Mutating a nanobody against a HicA toxin

The target is a HicA family toxin from a type II toxin-antitoxin system of Acidobacteriota: MSQWPATKARLVKKALFSIGWKKLRQEGTSHMILQHPKHGLYVWAFHDSVEIGPRMMKRIADKTGLTPEDL

The starting nanobody, numbered sequentially along its chain: DVQLVESGGGLVQPGGSLRLSCAASESTIKFDDMAWYRQGPGEQRELVAVIAEHGYPFYADSVKGRFTISRDNAKNMVYLLMSNLRPEDTAVYYCNRLTNGPWGQGTQVTVSS

All structures and effects here are computed by comparing predicted interfaces, and none is measured.

1. Q: In CDR2, the binder's F58 rests against target residues E27, H31, M32, I33 and V43. What does F58D do? A: It is predicted to be harmful, and the model cannot place the binder with confidence. Aspartate probably covers too little of this patch and brings a negative charge near the target's E27. The starting design remains the reference.

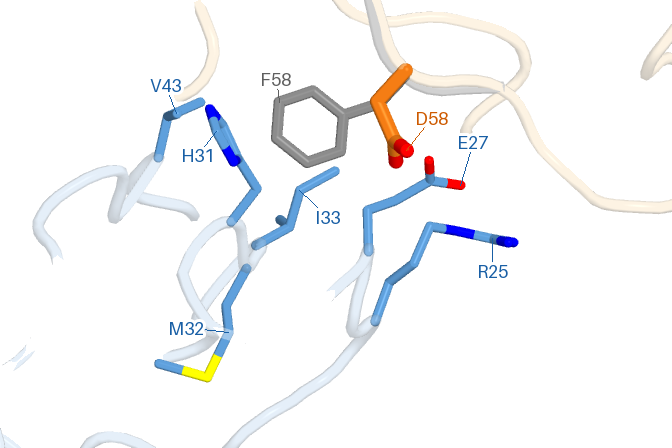
F58D overlaid on the earlier pose near target E27, H31, I33 and V43, with the old side chain gray, the new one orange and target residues blue. Each close-up shows one of several predicted models, with close polar atoms joined by dashes; only those that persist from model to model count as bonds in the text.

2. Q: Can an uncharged residue, through F58T, take over the same five contacts? A: Predicted affinity falls, again without a reliable pose. Charge alone therefore seems not to explain the previous result, and losing the broad ring is a likelier common cause.

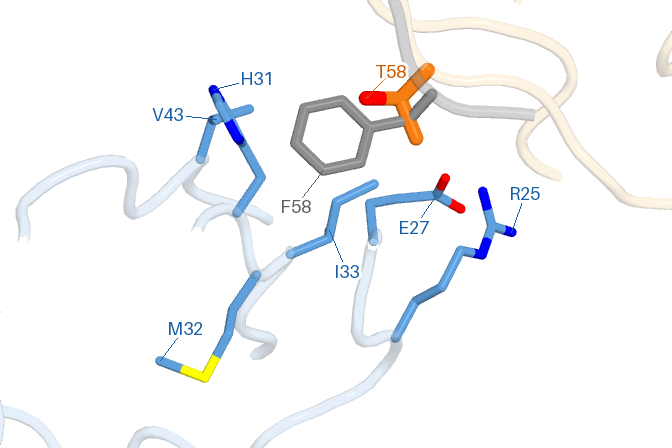
F58T beside target E27, H31, M32, I33 and V43.

3. Q: The binder's N100, in CDR3, only grazes target P37, K38 and G40. How does N100S fare? A: It is predicted to be harmless but no better, so the reference stays. The pose is uncertain, though a similar outcome is plausible when one small polar residue replaces another at the margin.

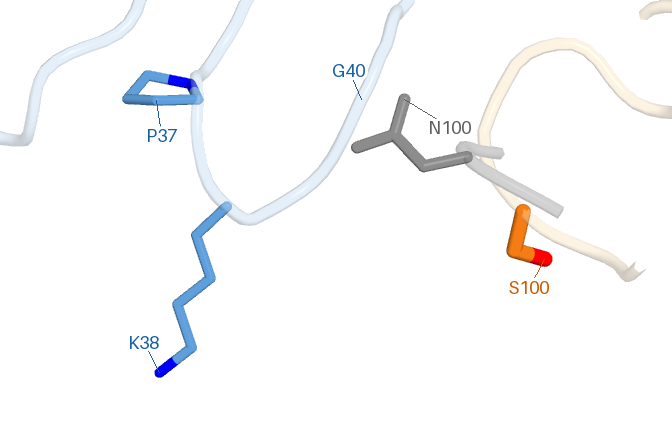
N100S overlaid on the earlier pose near target P37, K38 and G40.

4. Q: The binder's E53 forms a salt bridge with target R59. What happens with E53K+F58V, which also changes the ring lying on target I33 and V43? A: The pair is predicted to diminish binding, and no dependable pose emerges. Lysine could repel the arginine, while valine offers less surface than phenylalanine. Either could be responsible.

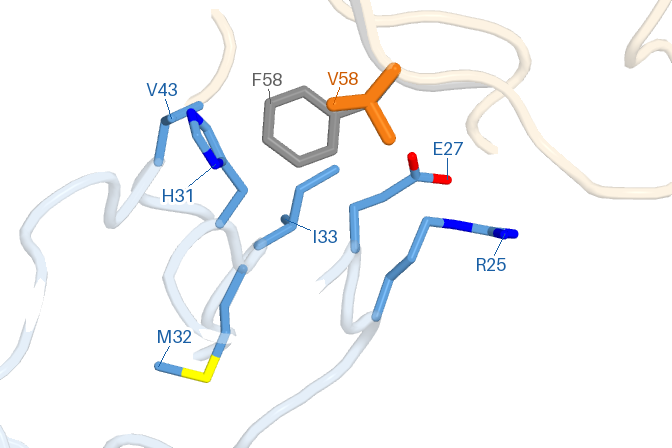
F58V overlaid on the earlier pose near target E27, H31, I33 and V43.

5. Q: The binder's Y56 leans on target H31, which F58 also touches. What about Y56T+F58W? A: Predicted affinity falls, and the binder's placement is unclear. Tryptophan may be too bulky, or threonine too small to cover the histidine. This candidate cannot separate the two.

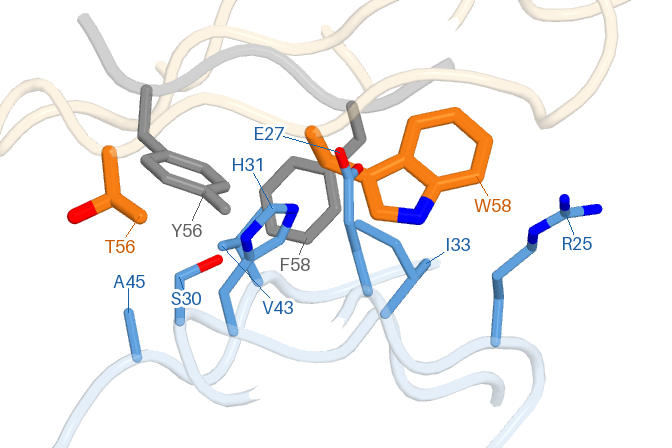
Y56T+F58W with target E27, H31, I33 and V43.

6. Q: In CDR1, the binder's D33 sits against target V43, while its E53 pairs with target R59. What does D33E+E53Q do? A: These conservative mutations are predicted to be harmful together. With no trustworthy pose, the reasons are guesses: glutamate may be too long for its site, and glutamine lacks the charge for a salt bridge.

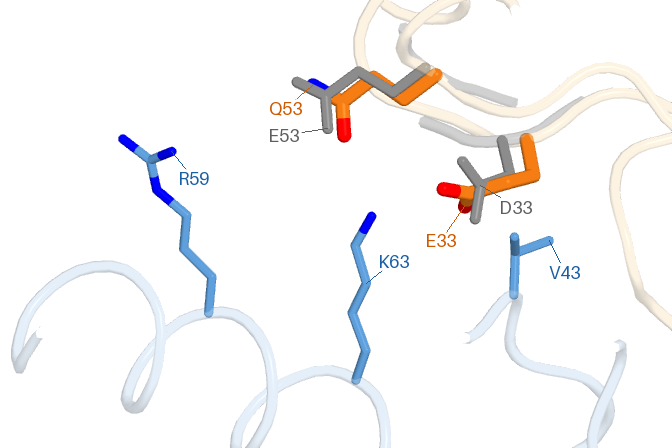
D33E+E53Q with target V43, R59 and K63.

7. Q: The binder's F31 brushes target R59 and K63, and its H54 brushes target H31 and A45. How does F31W+H54D fare? A: It is predicted to boost binding and becomes the reference. W31 makes a backbone hydrogen bond to target K63, and D54 hydrogen-bonds to target H31. A larger ring may suit the long basic side chains, and a carboxylate is a good partner for histidine, but neither mutation is tested alone.

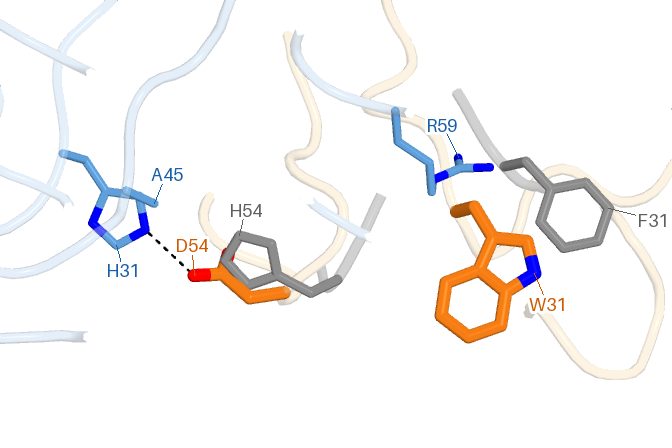
F31W+H54D with target H31, A45 and R59.

8. Q: The binder's Y59 makes a backbone hydrogen bond to target R25. What is the effect of Y59D? A: Predicted affinity holds roughly steady, and the reference is kept. D59 makes the same bond, which suggests that the main chain matters more here than the side chain.

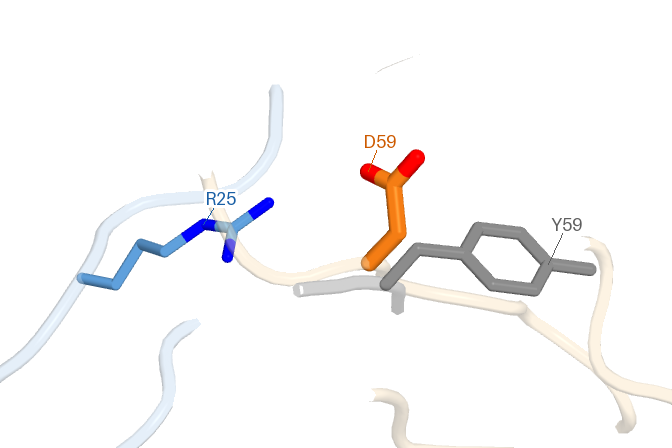
Y59D beside target R25.

9. Q: The binder's D54 bonds to target H31, and its F58 covers target E27, H31, I33 and V43. What follows from D54R+F58G? A: Predicted affinity falls sharply, with no convincing pose. Glycine removes the packing side chain entirely, and arginine cannot accept a hydrogen bond as aspartate does. Both may contribute.

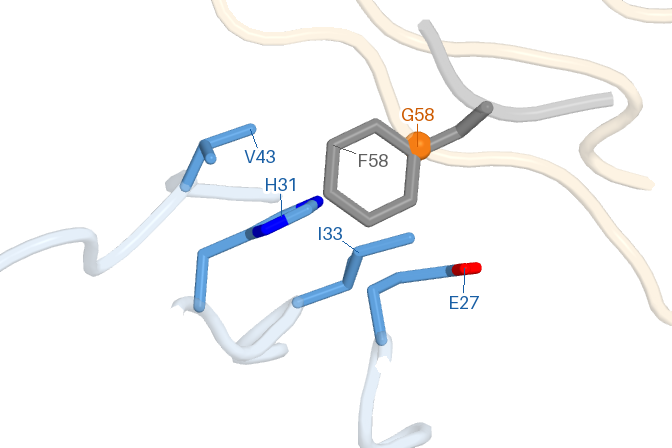
F58G with target E27, H31, I33 and V43.

10. Q: The binder's T99, in CDR3, has no consistent contact with the target. What does T99P do? A: This single mutation is predicted to boost binding greatly, and it joins the reference. P99 nestles against target G40 and K63 and makes a main-chain hydrogen bond with target L41, although the binder's L98 loses its packing on target Y42. Proline probably stiffens the loop in a shape that fits the target's strand.

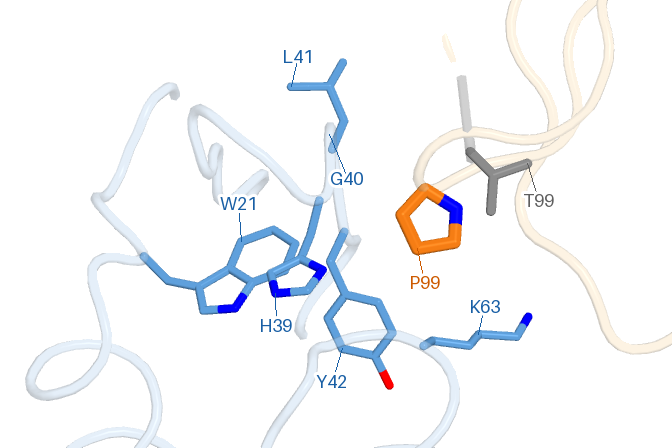
T99P with target G40, L41, Y42 and K63.

11. Q: The binder's A52 lightly touches target H31 and V43, and its P99 meets target G40, L41 and K63. What about A52S+P99A? A: The combination is predicted to be very harmful. S52 only skims target V43, and A99 only skims target L41. The binder's L98 regains target Y42, but its W31, L47 and V50 lose contacts with target R59, L41 and I33, respectively. Given the previous candidate, losing proline is the likelier cause, though serine may share the blame.

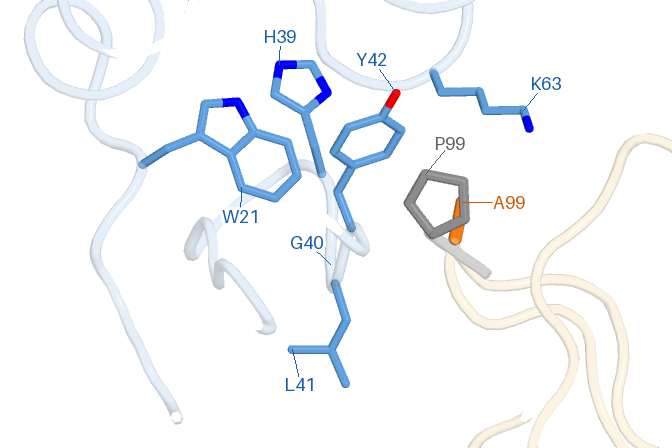
P99A with target G40, L41, Y42 and K63.

12. Q: The binder's D33 lies against target V43, and its Y56 against target E27 and H31. How does D33N+Y56F fare? A: Predicted affinity falls, so neither mutation is kept. N33 and F56 touch the same residues as their predecessors, leaving the loss unexplained by the contacts.

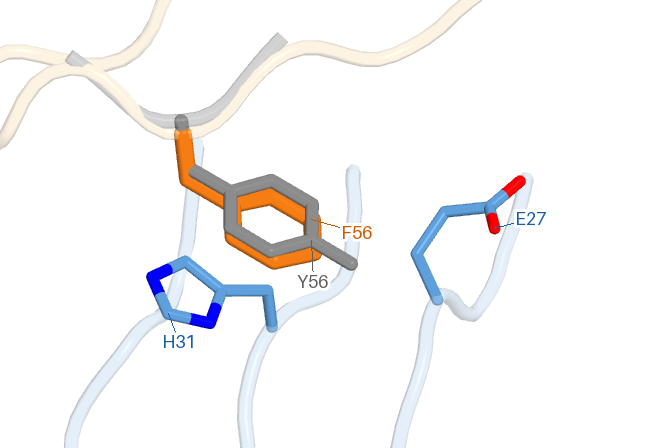
Y56F beside target E27 and H31.

13. Q: The binder's D32 forms a salt bridge with target K63. What happens with D32N+Y56F, again changing the ring beside target E27 and H31? A: The pair is predicted to be helpful and becomes the reference. N32 gives up the salt bridge and hardly reaches K63, while F56 keeps its packing. The binder's D33 gains a hydrogen bond to the backbone of target V43, and its K64 gains a salt bridge with target E27. A subtle repositioning may outweigh the lost charge pair. Since Y56F appears in both this candidate and the last, D33N looks the likelier cause of that earlier loss.

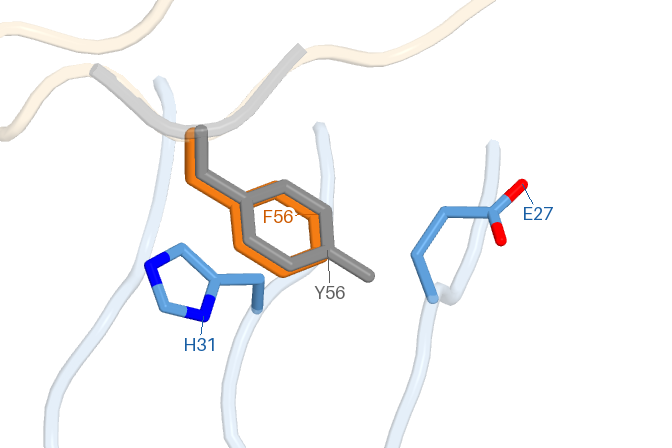
Y56F with target E27 and H31.

14. Q: The binder's D33 now both packs and hydrogen-bonds at target V43, and its E53 still pairs with target R59. What does D33S+E53F do? A: It is predicted to diminish binding severely. The binder adopts a different pose, with S33 hydrogen-bonding to target E27 and F53 resting against that same residue. The two acids may have helped fix the original orientation.

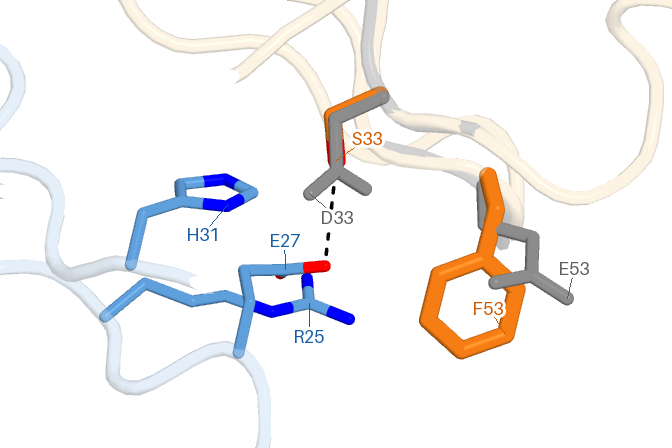
D33S+E53F with target R25, E27 and H31, the old binder overlaid on the new pose.

15. Q: What about D33L+Y59D, which changes the binder residues hydrogen-bonded to target V43 and R25? A: Predicted affinity falls steeply, and the pose becomes uncertain. Y59D was neutral on an earlier reference, so suspicion rests on leucine, whose side chain cannot hydrogen-bond to the target's backbone.

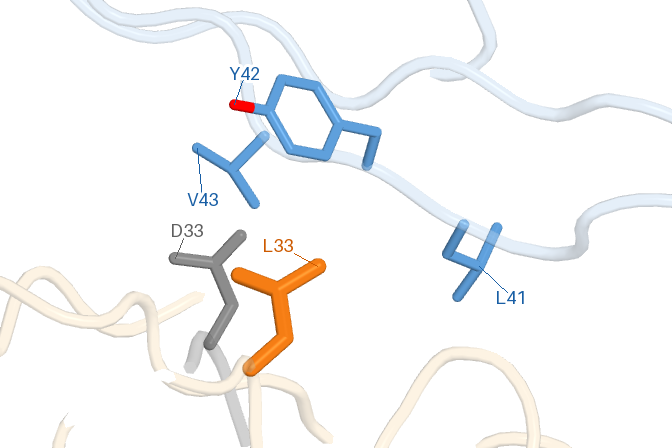
D33L with target L41, Y42 and V43.

16. Q: The binder's N32 grazes target K63, while its D33 bonds to the backbone of target V43. How does N32I+D33N fare? A: A large fall in affinity is predicted, and the reference stands. I32 still only grazes K63, and N33 packs on V43 without the hydrogen bond. The binder's W31 loses its backbone bond to target K63, although its P99 gains packing on target G40 and L41. The missing bonds may explain the fall, but the two mutations are not separated.

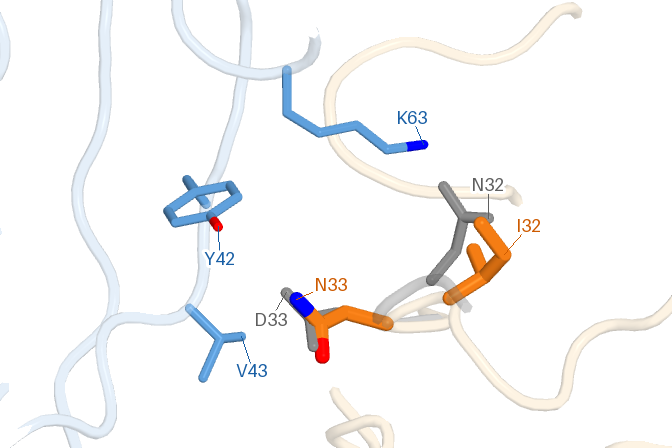
N32I+D33N with target Y42, V43 and K63.

The best design is candidate 13, which carries F31W+D32N+H54D+Y56F+T99P. It has a confidently modelled interface and is predicted to bind far better than the start: DVQLVESGGGLVQPGGSLRLSCAASESTIKWNDMAWYRQGPGEQRELVAVIAEDGFPFYADSVKGRFTISRDNAKNMVYLLMSNLRPEDTAVYYCNRLPNGPWGQGTQVTVSS

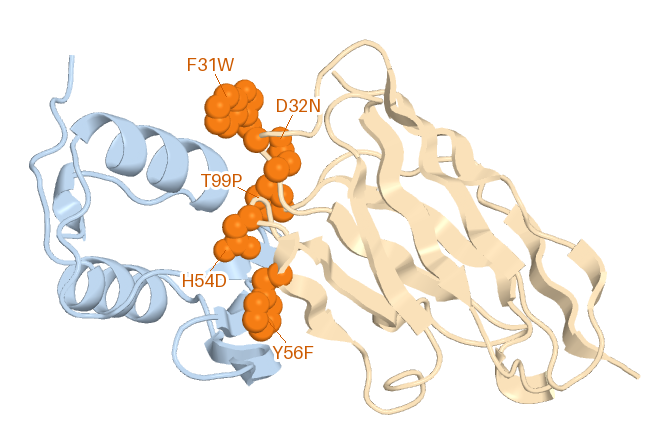
The final complex, with the target pale blue, the binder pale orange and the side chains that differ from the start as orange spheres.

So what does this target want? The predictions favor phenylalanine at binder position 58, spread over target E27, H31, M32, I33 and V43, with a second ring at 56. They favor proline at 99, the one gain traced to a single mutation, beside the target's L41 strand. The binder's L47, L98, V50 and A52 add nonpolar packing on target L41, I33 and V43.

Around that core, the predictions favor aspartate at binder position 33 for the backbone of target V43, and glutamate at 53 for target R59. Tryptophan at 31, against target R59 and K63, and aspartate at 54, facing target H31, are favored as a pair. In the final model, the binder's D61 and K64 form salt bridges with target R25 and E27, and its N100 bonds to the backbone of target H39. Binder positions 59 and 100 each tolerated the one substitution tried alone, and 32 need not be charged.

The predictions argue against shrinking F58 or giving up P99. Every candidate that replaced D33 or E53 also lost predicted affinity, even with close chemical relatives, though always alongside a second mutation.